Biochemist: The target is an Ig-like domain-containing protein from Bradyrhizobium: MISTFTKTIGIVVFAGLVMAGPAAARSCIVPNIKTLDNQTVSGTMYVVSGKSCSIIVTSTRGPIFSARVVTPPSKGSVSINGNRVVYVARPGYIGDDRFVYARQGLDTINRPITRTIDVSVKVSDRL

The starting binder is a nanobody, numbered sequentially rather than by an antibody scheme: DVQLQASGGGSVQAGGSLRLSCVASQNIFSFFMVGWYRQVPGSQRERVALILDDYILYAGSVEGRFTISRDNAKNSIYLQMNNLKPEDSAVYYCRAARKGVYWGQGTQVTVSS

Modelled complex:
Amino acid sequence: MISTFTKTIGIVVFAGLVMAGPAAARSCIVPNIKTLDNQTVSGTMYVVSGKSCSIIVTSTRGPIFSARVVTPPSKGSVSINGNRVVYVARPGYIGDDRFVYARQGLDTINRPITRTIDVSVKVSDRL
Amino acid sequence: DVQLQASGGGSVQAGGSLRLSCVASQNIFSFFMVGWYRQVPGSQRERVALILDDYILYAGSVEGRFTISRDNAKNSIYLQMNNLKPEDSAVYYCRAARKGVYWGQGTQVTVSS
Repeated sequence: MISTFTKTIGIVVFAGLVMAGPAAARSCIVPNIKTLDNQTVSGTMYVVSGKSCSIIVTSTRGPIFSARVVTPPSKGSVSINGNRVVYVARPGYIGDDRFVYARQGLDTINRPITRTIDVSVKVSDRL
Repeated sequence: DVQLQASGGGSVQAGGSLRLSCVASQNIFSFFMVGWYRQVPGSQRERVALILDDYILYAGSVEGRFTISRDNAKNSIYLQMNNLKPEDSAVYYCRAARKGVYWGQGTQVTVSS
């Protein structure tokens, strides 16, 4: 399943293969979040009300030991599931939410680092 | 409350162009999502083009042919539709979302062979 809309939504819709779901229905868009070692950066998440939206904690910047919720959201919920930070939008809610998570790991020369992401969540009935 | 008025639809031959406009009764630049959807009878409304803050998405079937834009001074968004095809025929709806969701009335686009 192609989960990133940044390129594939705009280029080609090949119904039938995608389904897992019908062509077109997206419930989660997370533009790339470029983290900085030992700093807090902003991220944005667009999610459909009542659906979940995950941020994959990648290892492109060295190994990651853990992720944790620093500031929980006030409208939906967020949890850590394996290598994913999972936000669940409250059914029926449309509007803004926010949460902060942090990830601890090593940089490419094995120094301890923390990367913190302040996520602005925008919930709509569709995307 | 926000009211949206879509206009600019009409009939055009394949290969032609149309420009849709959607004017809001309030300033829409603070809305996180503004865009265009379309619907043929018997189908669900499908996304055509969206502006998500600074991020723009197009449906694959229209990318390269359609351009969405926003003019905050005129409280408007636009859809420039070039190289129109018969399969682009639909009712086009503008939409804006912030804490609420607002739809325009729709404007018919008909593309003949």

How does it sit?

Structural biologist: The structures and effects on binding are all computed, reflecting a prediction model's assessment of the interface. The binder's F32, L52 and D53 gather around target Y46, with D53 also forming a salt bridge to K122. Binder L52 and Y55 lie against target I29. Along the target's tail, binder R95 hydrogen-bonds to S124 and pairs with D125, while Y37 and W103 meet R126, and M33 and L50 meet L127. This design is our baseline.

Biochemist: What about L to R at position 52 with R to G at 95?

Structural biologist: Predicted affinity falls sharply, and the mutant has no reliable pose. Putting a charge against target I29 and Y46 could be costly, as could removing R95's polar contacts.

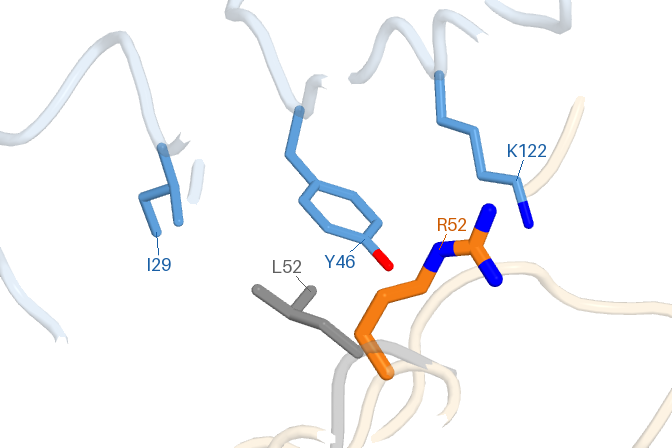
L to R at 52, overlaid on the earlier pose near target I29 and Y46, with old side chains gray, new ones orange and target residues blue. These views use one predicted model apiece and draw its polar contacts as dashes; the discussion ignores those that don't recur across predictions.

Biochemist: And M to F at 33, L to V at 52, Y to A at 55 and Y to T at 58?

Structural biologist: That is expected to hurt badly, and the placement is again uncertain. Both binder residues covering target I29 shrink, possibly leaving it exposed.

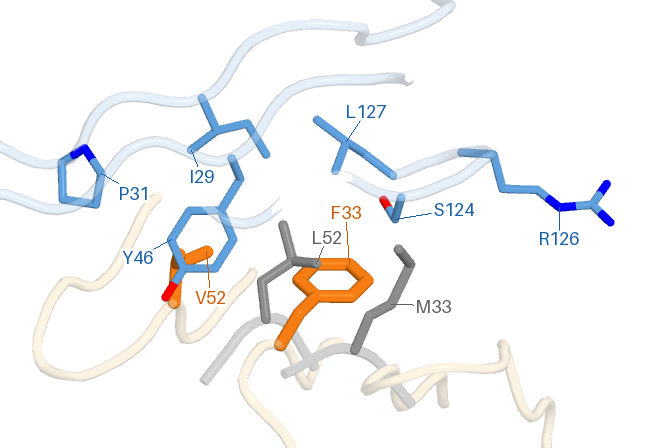
L to V at 52 and M to F at 33, near target I29, Y46 and L127.

Biochemist: D to N at 53 with Y to S at 55?

Structural biologist: This mutant is predicted to bind more weakly. N53 only grazes target Y46 and K122, losing the hydrogen bond and salt bridge, and little S55 no longer covers I29. Either loss could matter.

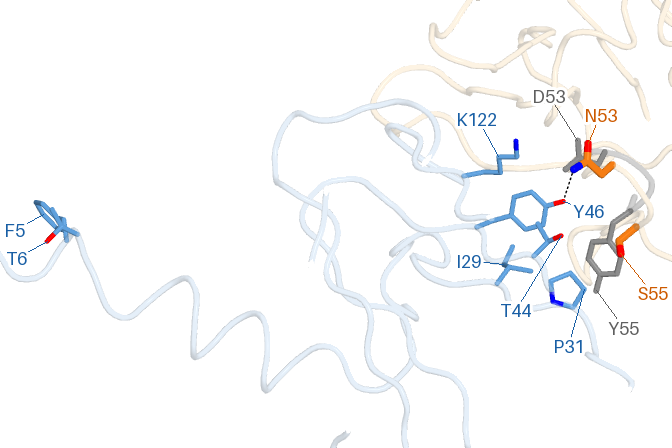
D to N at 53 and Y to S at 55, near target I29, P31, Y46 and K122.

Biochemist: A to V at 97 and K to D at 99?

Structural biologist: Predicted affinity rises, making this the baseline. The larger V97 rests against target S124, which alanine only brushed, while position 99 stays peripheral. Added packing may help, although binder R47 loses its hydrogen bond to target L127 and W103 its packing against R126.

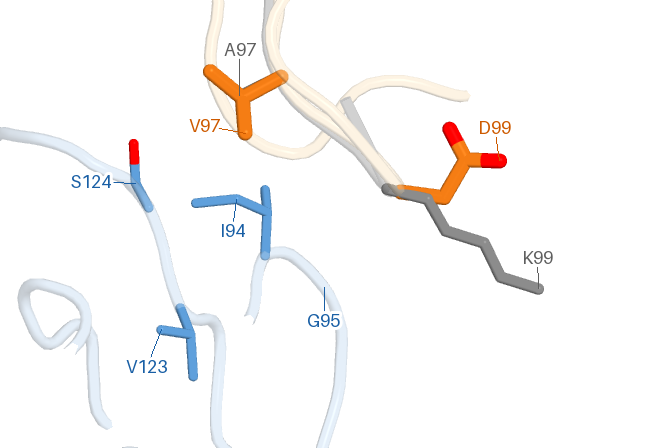
A to V at 97 and K to D at 99, near target I94, G95 and S124.

Biochemist: F to S at 29, M to L at 33, L to V at 57 and G to S at 100?

Structural biologist: Together they are expected to enhance affinity, and all four carry into the baseline. The contacts offer no clear reason: these positions touch the target lightly at most, and binder D53 loses its salt bridge to K122.

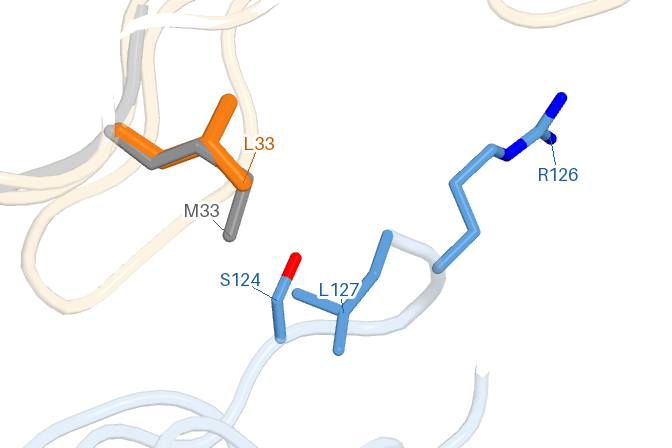
M to L at 33 near target S124, R126 and L127, with the old binder overlaid on the new pose.

Biochemist: L to I at 33, Y to F at 58, A to L at 59 and D to F at 99?

Structural biologist: Predicted affinity drops steeply. None makes substantial contact before or after. Binder F32 slips off target S124 while D53 regains K122, which hardly explains so large a fall.

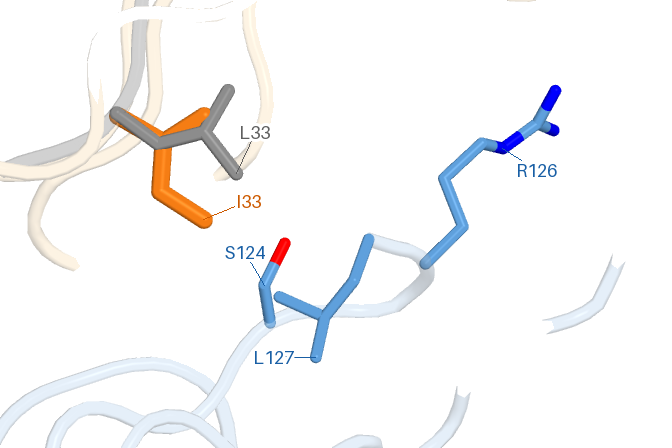
L to I at 33, near target S124, R126 and L127.

Biochemist: L to G at 33 with L to W at 52?

Structural biologist: The pair is expected to reduce affinity. The pose shifts, with W52 keeping target Y46 but trading I29 for S124 and L127. Binder F32, L50 and Y55 lose packing against S124, L127 and P31 respectively, though F32 gains G95. Tryptophan may be too bulky for the original fit.

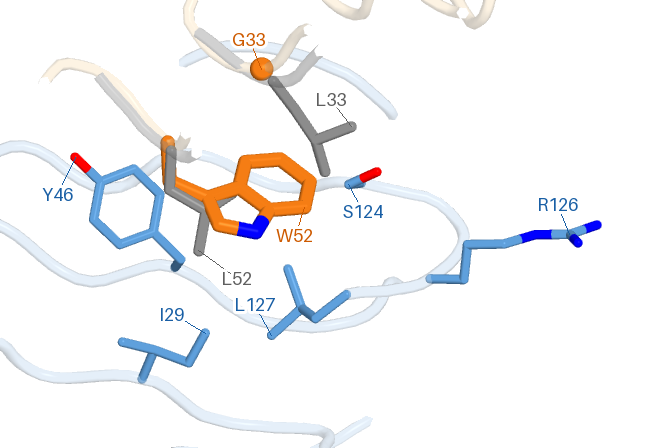
L to W at 52 and L to G at 33, near target I29, Y46 and L127.

Biochemist: L to M at 52, Y to M at 55, R to Q at 98 and V to R at 101?

Structural biologist: Much weaker binding is predicted. Neither methionine packs against target I29, and binder L50 leaves L127. R101 gains a salt bridge to target D125, apparently too little to offset the lost hydrophobic contact.

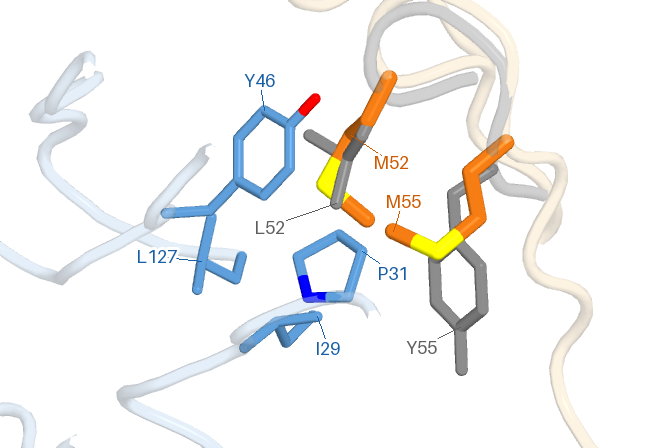
Y to M at 55 and L to M at 52, near target I29, P31 and Y46.

Biochemist: V to A at 34, V to L at 57, V to A at 97 and D to R at 99?

Structural biologist: These are expected to hurt, even though R99 forms a salt bridge with target D96. A97 reaches less of the target than valine, and binder F32 loses S124, so looser packing may be responsible.

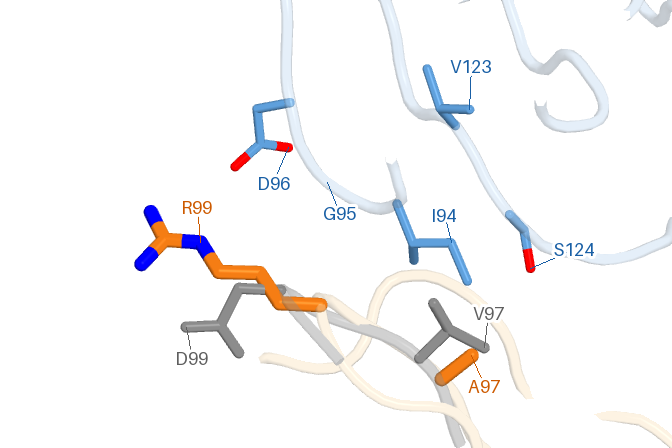
D to R at 99 and V to A at 97, near target I94, D96 and S124.

Biochemist: I to V at 28 with D to N at 53?

Structural biologist: Predicted affinity is essentially unchanged, so the baseline stays. Position 28 makes no lasting contact, and N53 retains the hydrogen bond to target Y46. The charge seems dispensable here, suggesting that the earlier mutant with N53 may have suffered from losing Y55.

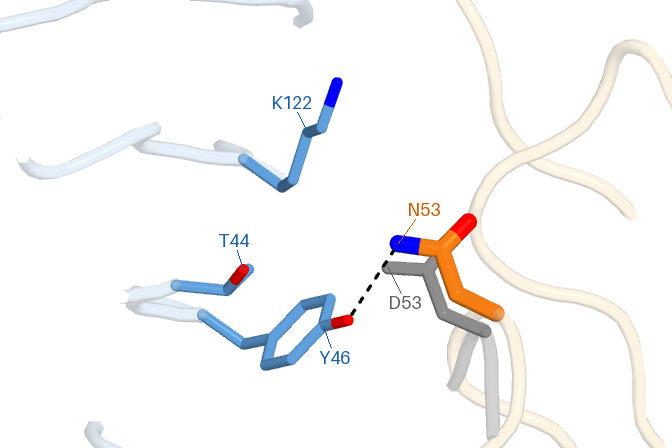
D to N at 53, near target T44, Y46 and K122.

Biochemist: F to K at 32, L to A at 52, R to E at 95 and V to E at 97?

Structural biologist: Predicted affinity plunges, with no dependable pose. The replacements strip hydrophobic side chains from target Y46 and would set an acid beside D125, both plausibly harmful.

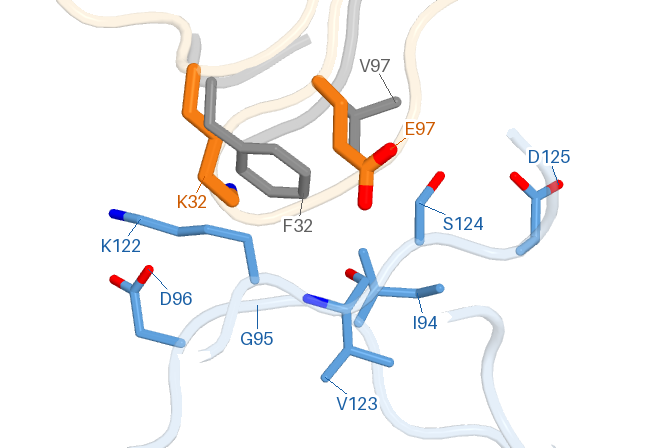
F to K at 32 and V to E at 97, overlaid on the earlier pose near target K122, S124 and D125.

Biochemist: F to Q at 32 and V to W at 57?

Structural biologist: They are expected to reduce affinity greatly, and the pose is unresolved. Glutamine probably cannot match the ring's packing across target Y46, K122 and S124, though W57 might also crowd I29.

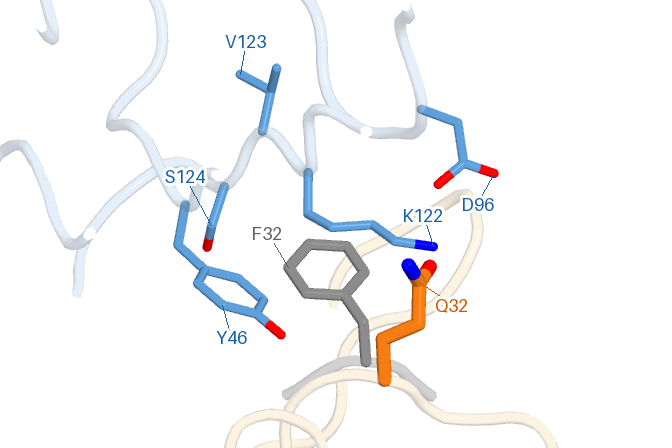
F to Q at 32, overlaid on the earlier pose near target Y46, K122 and S124.

Biochemist: L to F at 52 with D to R at 99?

Structural biologist: The mutant is predicted to bind far more weakly. Yet F52 still lies against target I29 and Y46, and R99 skims I94 and G95 as aspartate did. The contacts leave this unexplained.

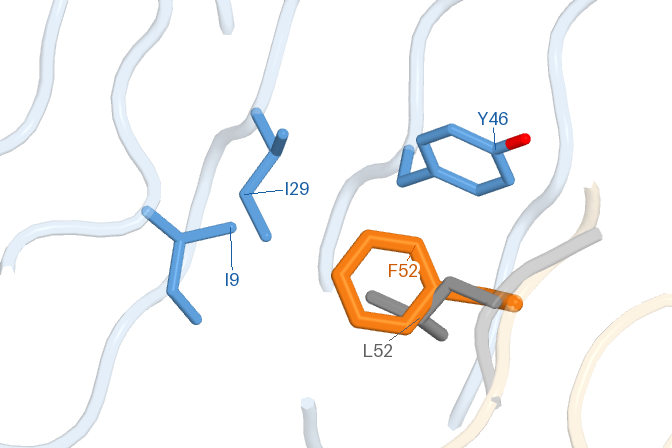
L to F at 52 near target I29 and Y46, with the old binder overlaid on the new pose.

Biochemist: V to L at 57, V to A at 97, D to K at 99 and S to G at 100?

Structural biologist: Predicted affinity falls with these returns to starting residues. L57 packs more closely against target I29, but the binder's CDR3 loop makes less contact with I94, and F32 loses S124. That hints that the earlier CDR3 replacements are useful together.

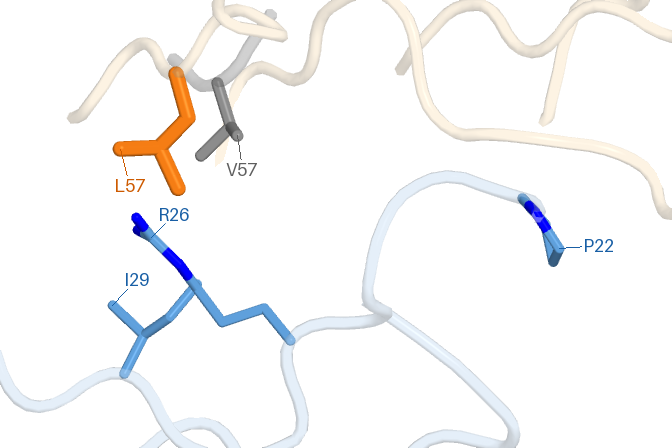
V to L at 57, near target P22, R26 and I29.

Biochemist: L to V at 52, Y to H at 55, R to Y at 95 and S to I at 100?

Structural biologist: This set is expected to hurt. V52 and H55 both lose target I29. Y95 hydrogen-bonds to D125 and the R126 backbone, perhaps standing in partly for arginine, but lacks the salt bridge and the bond to S124.

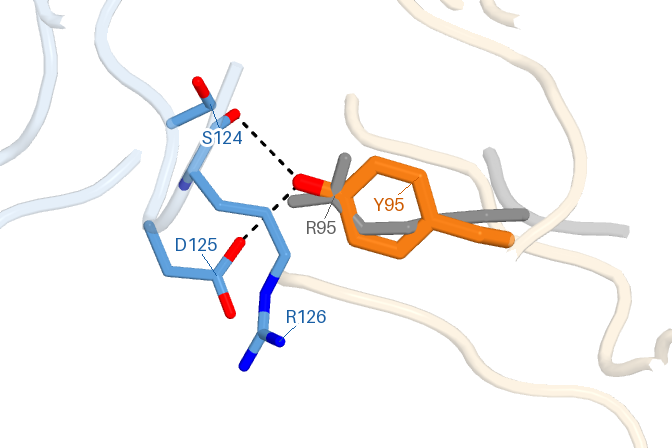
R to Y at 95, near target S124, D125 and R126.

Biochemist: F to Y at 32 with R to E at 95?

Structural biologist: A large loss of affinity is predicted, without a trustworthy pose. Glutamate could repel target D125, but the added hydroxyl at 32 cannot be excluded as a cause.

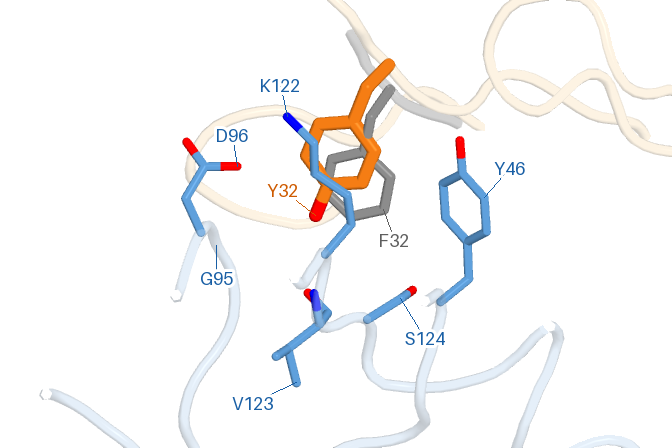
F to Y at 32, overlaid on the earlier pose near target Y46, K122 and S124.

Biochemist: Which design comes out best?

Structural biologist: The baseline carrying S29, L33, V57, V97, D99 and S100. It is predicted to bind much more tightly than the start, with moderate confidence in its interface: DVQLQASGGGSVQAGGSLRLSCVASQNISSFFLVGWYRQVPGSQRERVALILDDYIVYAGSVEGRFTISRDNAKNSIYLQMNNLKPEDSAVYYCRAVRDSVYWGQGTQVTVSS

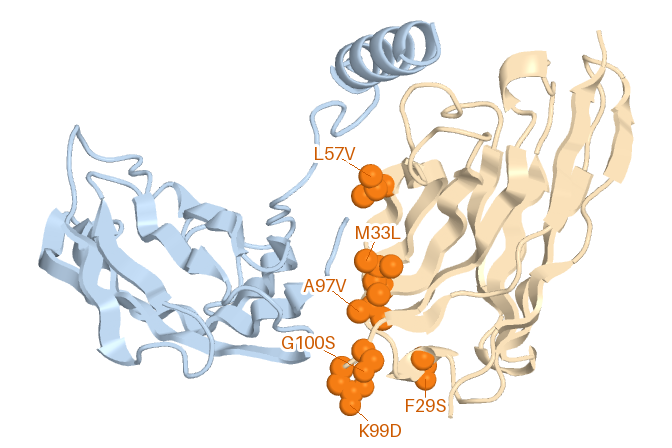
The final complex, with the target pale blue, the binder pale orange and side chains changed from the start as orange spheres.

Biochemist: So what does this target want?

Structural biologist: The predictions favor hydrophobic cover over target I29, P31 and Y46, supplied by binder F32, a medium-sized L52 and an aromatic Y55. Binder position 53 suits a hydrogen-bonding partner for Y46, either aspartate or asparagine. At the target's tail, they favor binder R95 engaging S124, D125 and R126, supported by Y37, L50, V101 and W103, with V97 and D99 nearby.

Because replacements come in groups, individual roles remain inferences. Still, the predictions argue against resizing L52, uncovering target I29, making binder position 32 polar or removing the positive charge at 95. They also discourage trading packing for salt bridges, since several mutants gain one and still lose predicted affinity.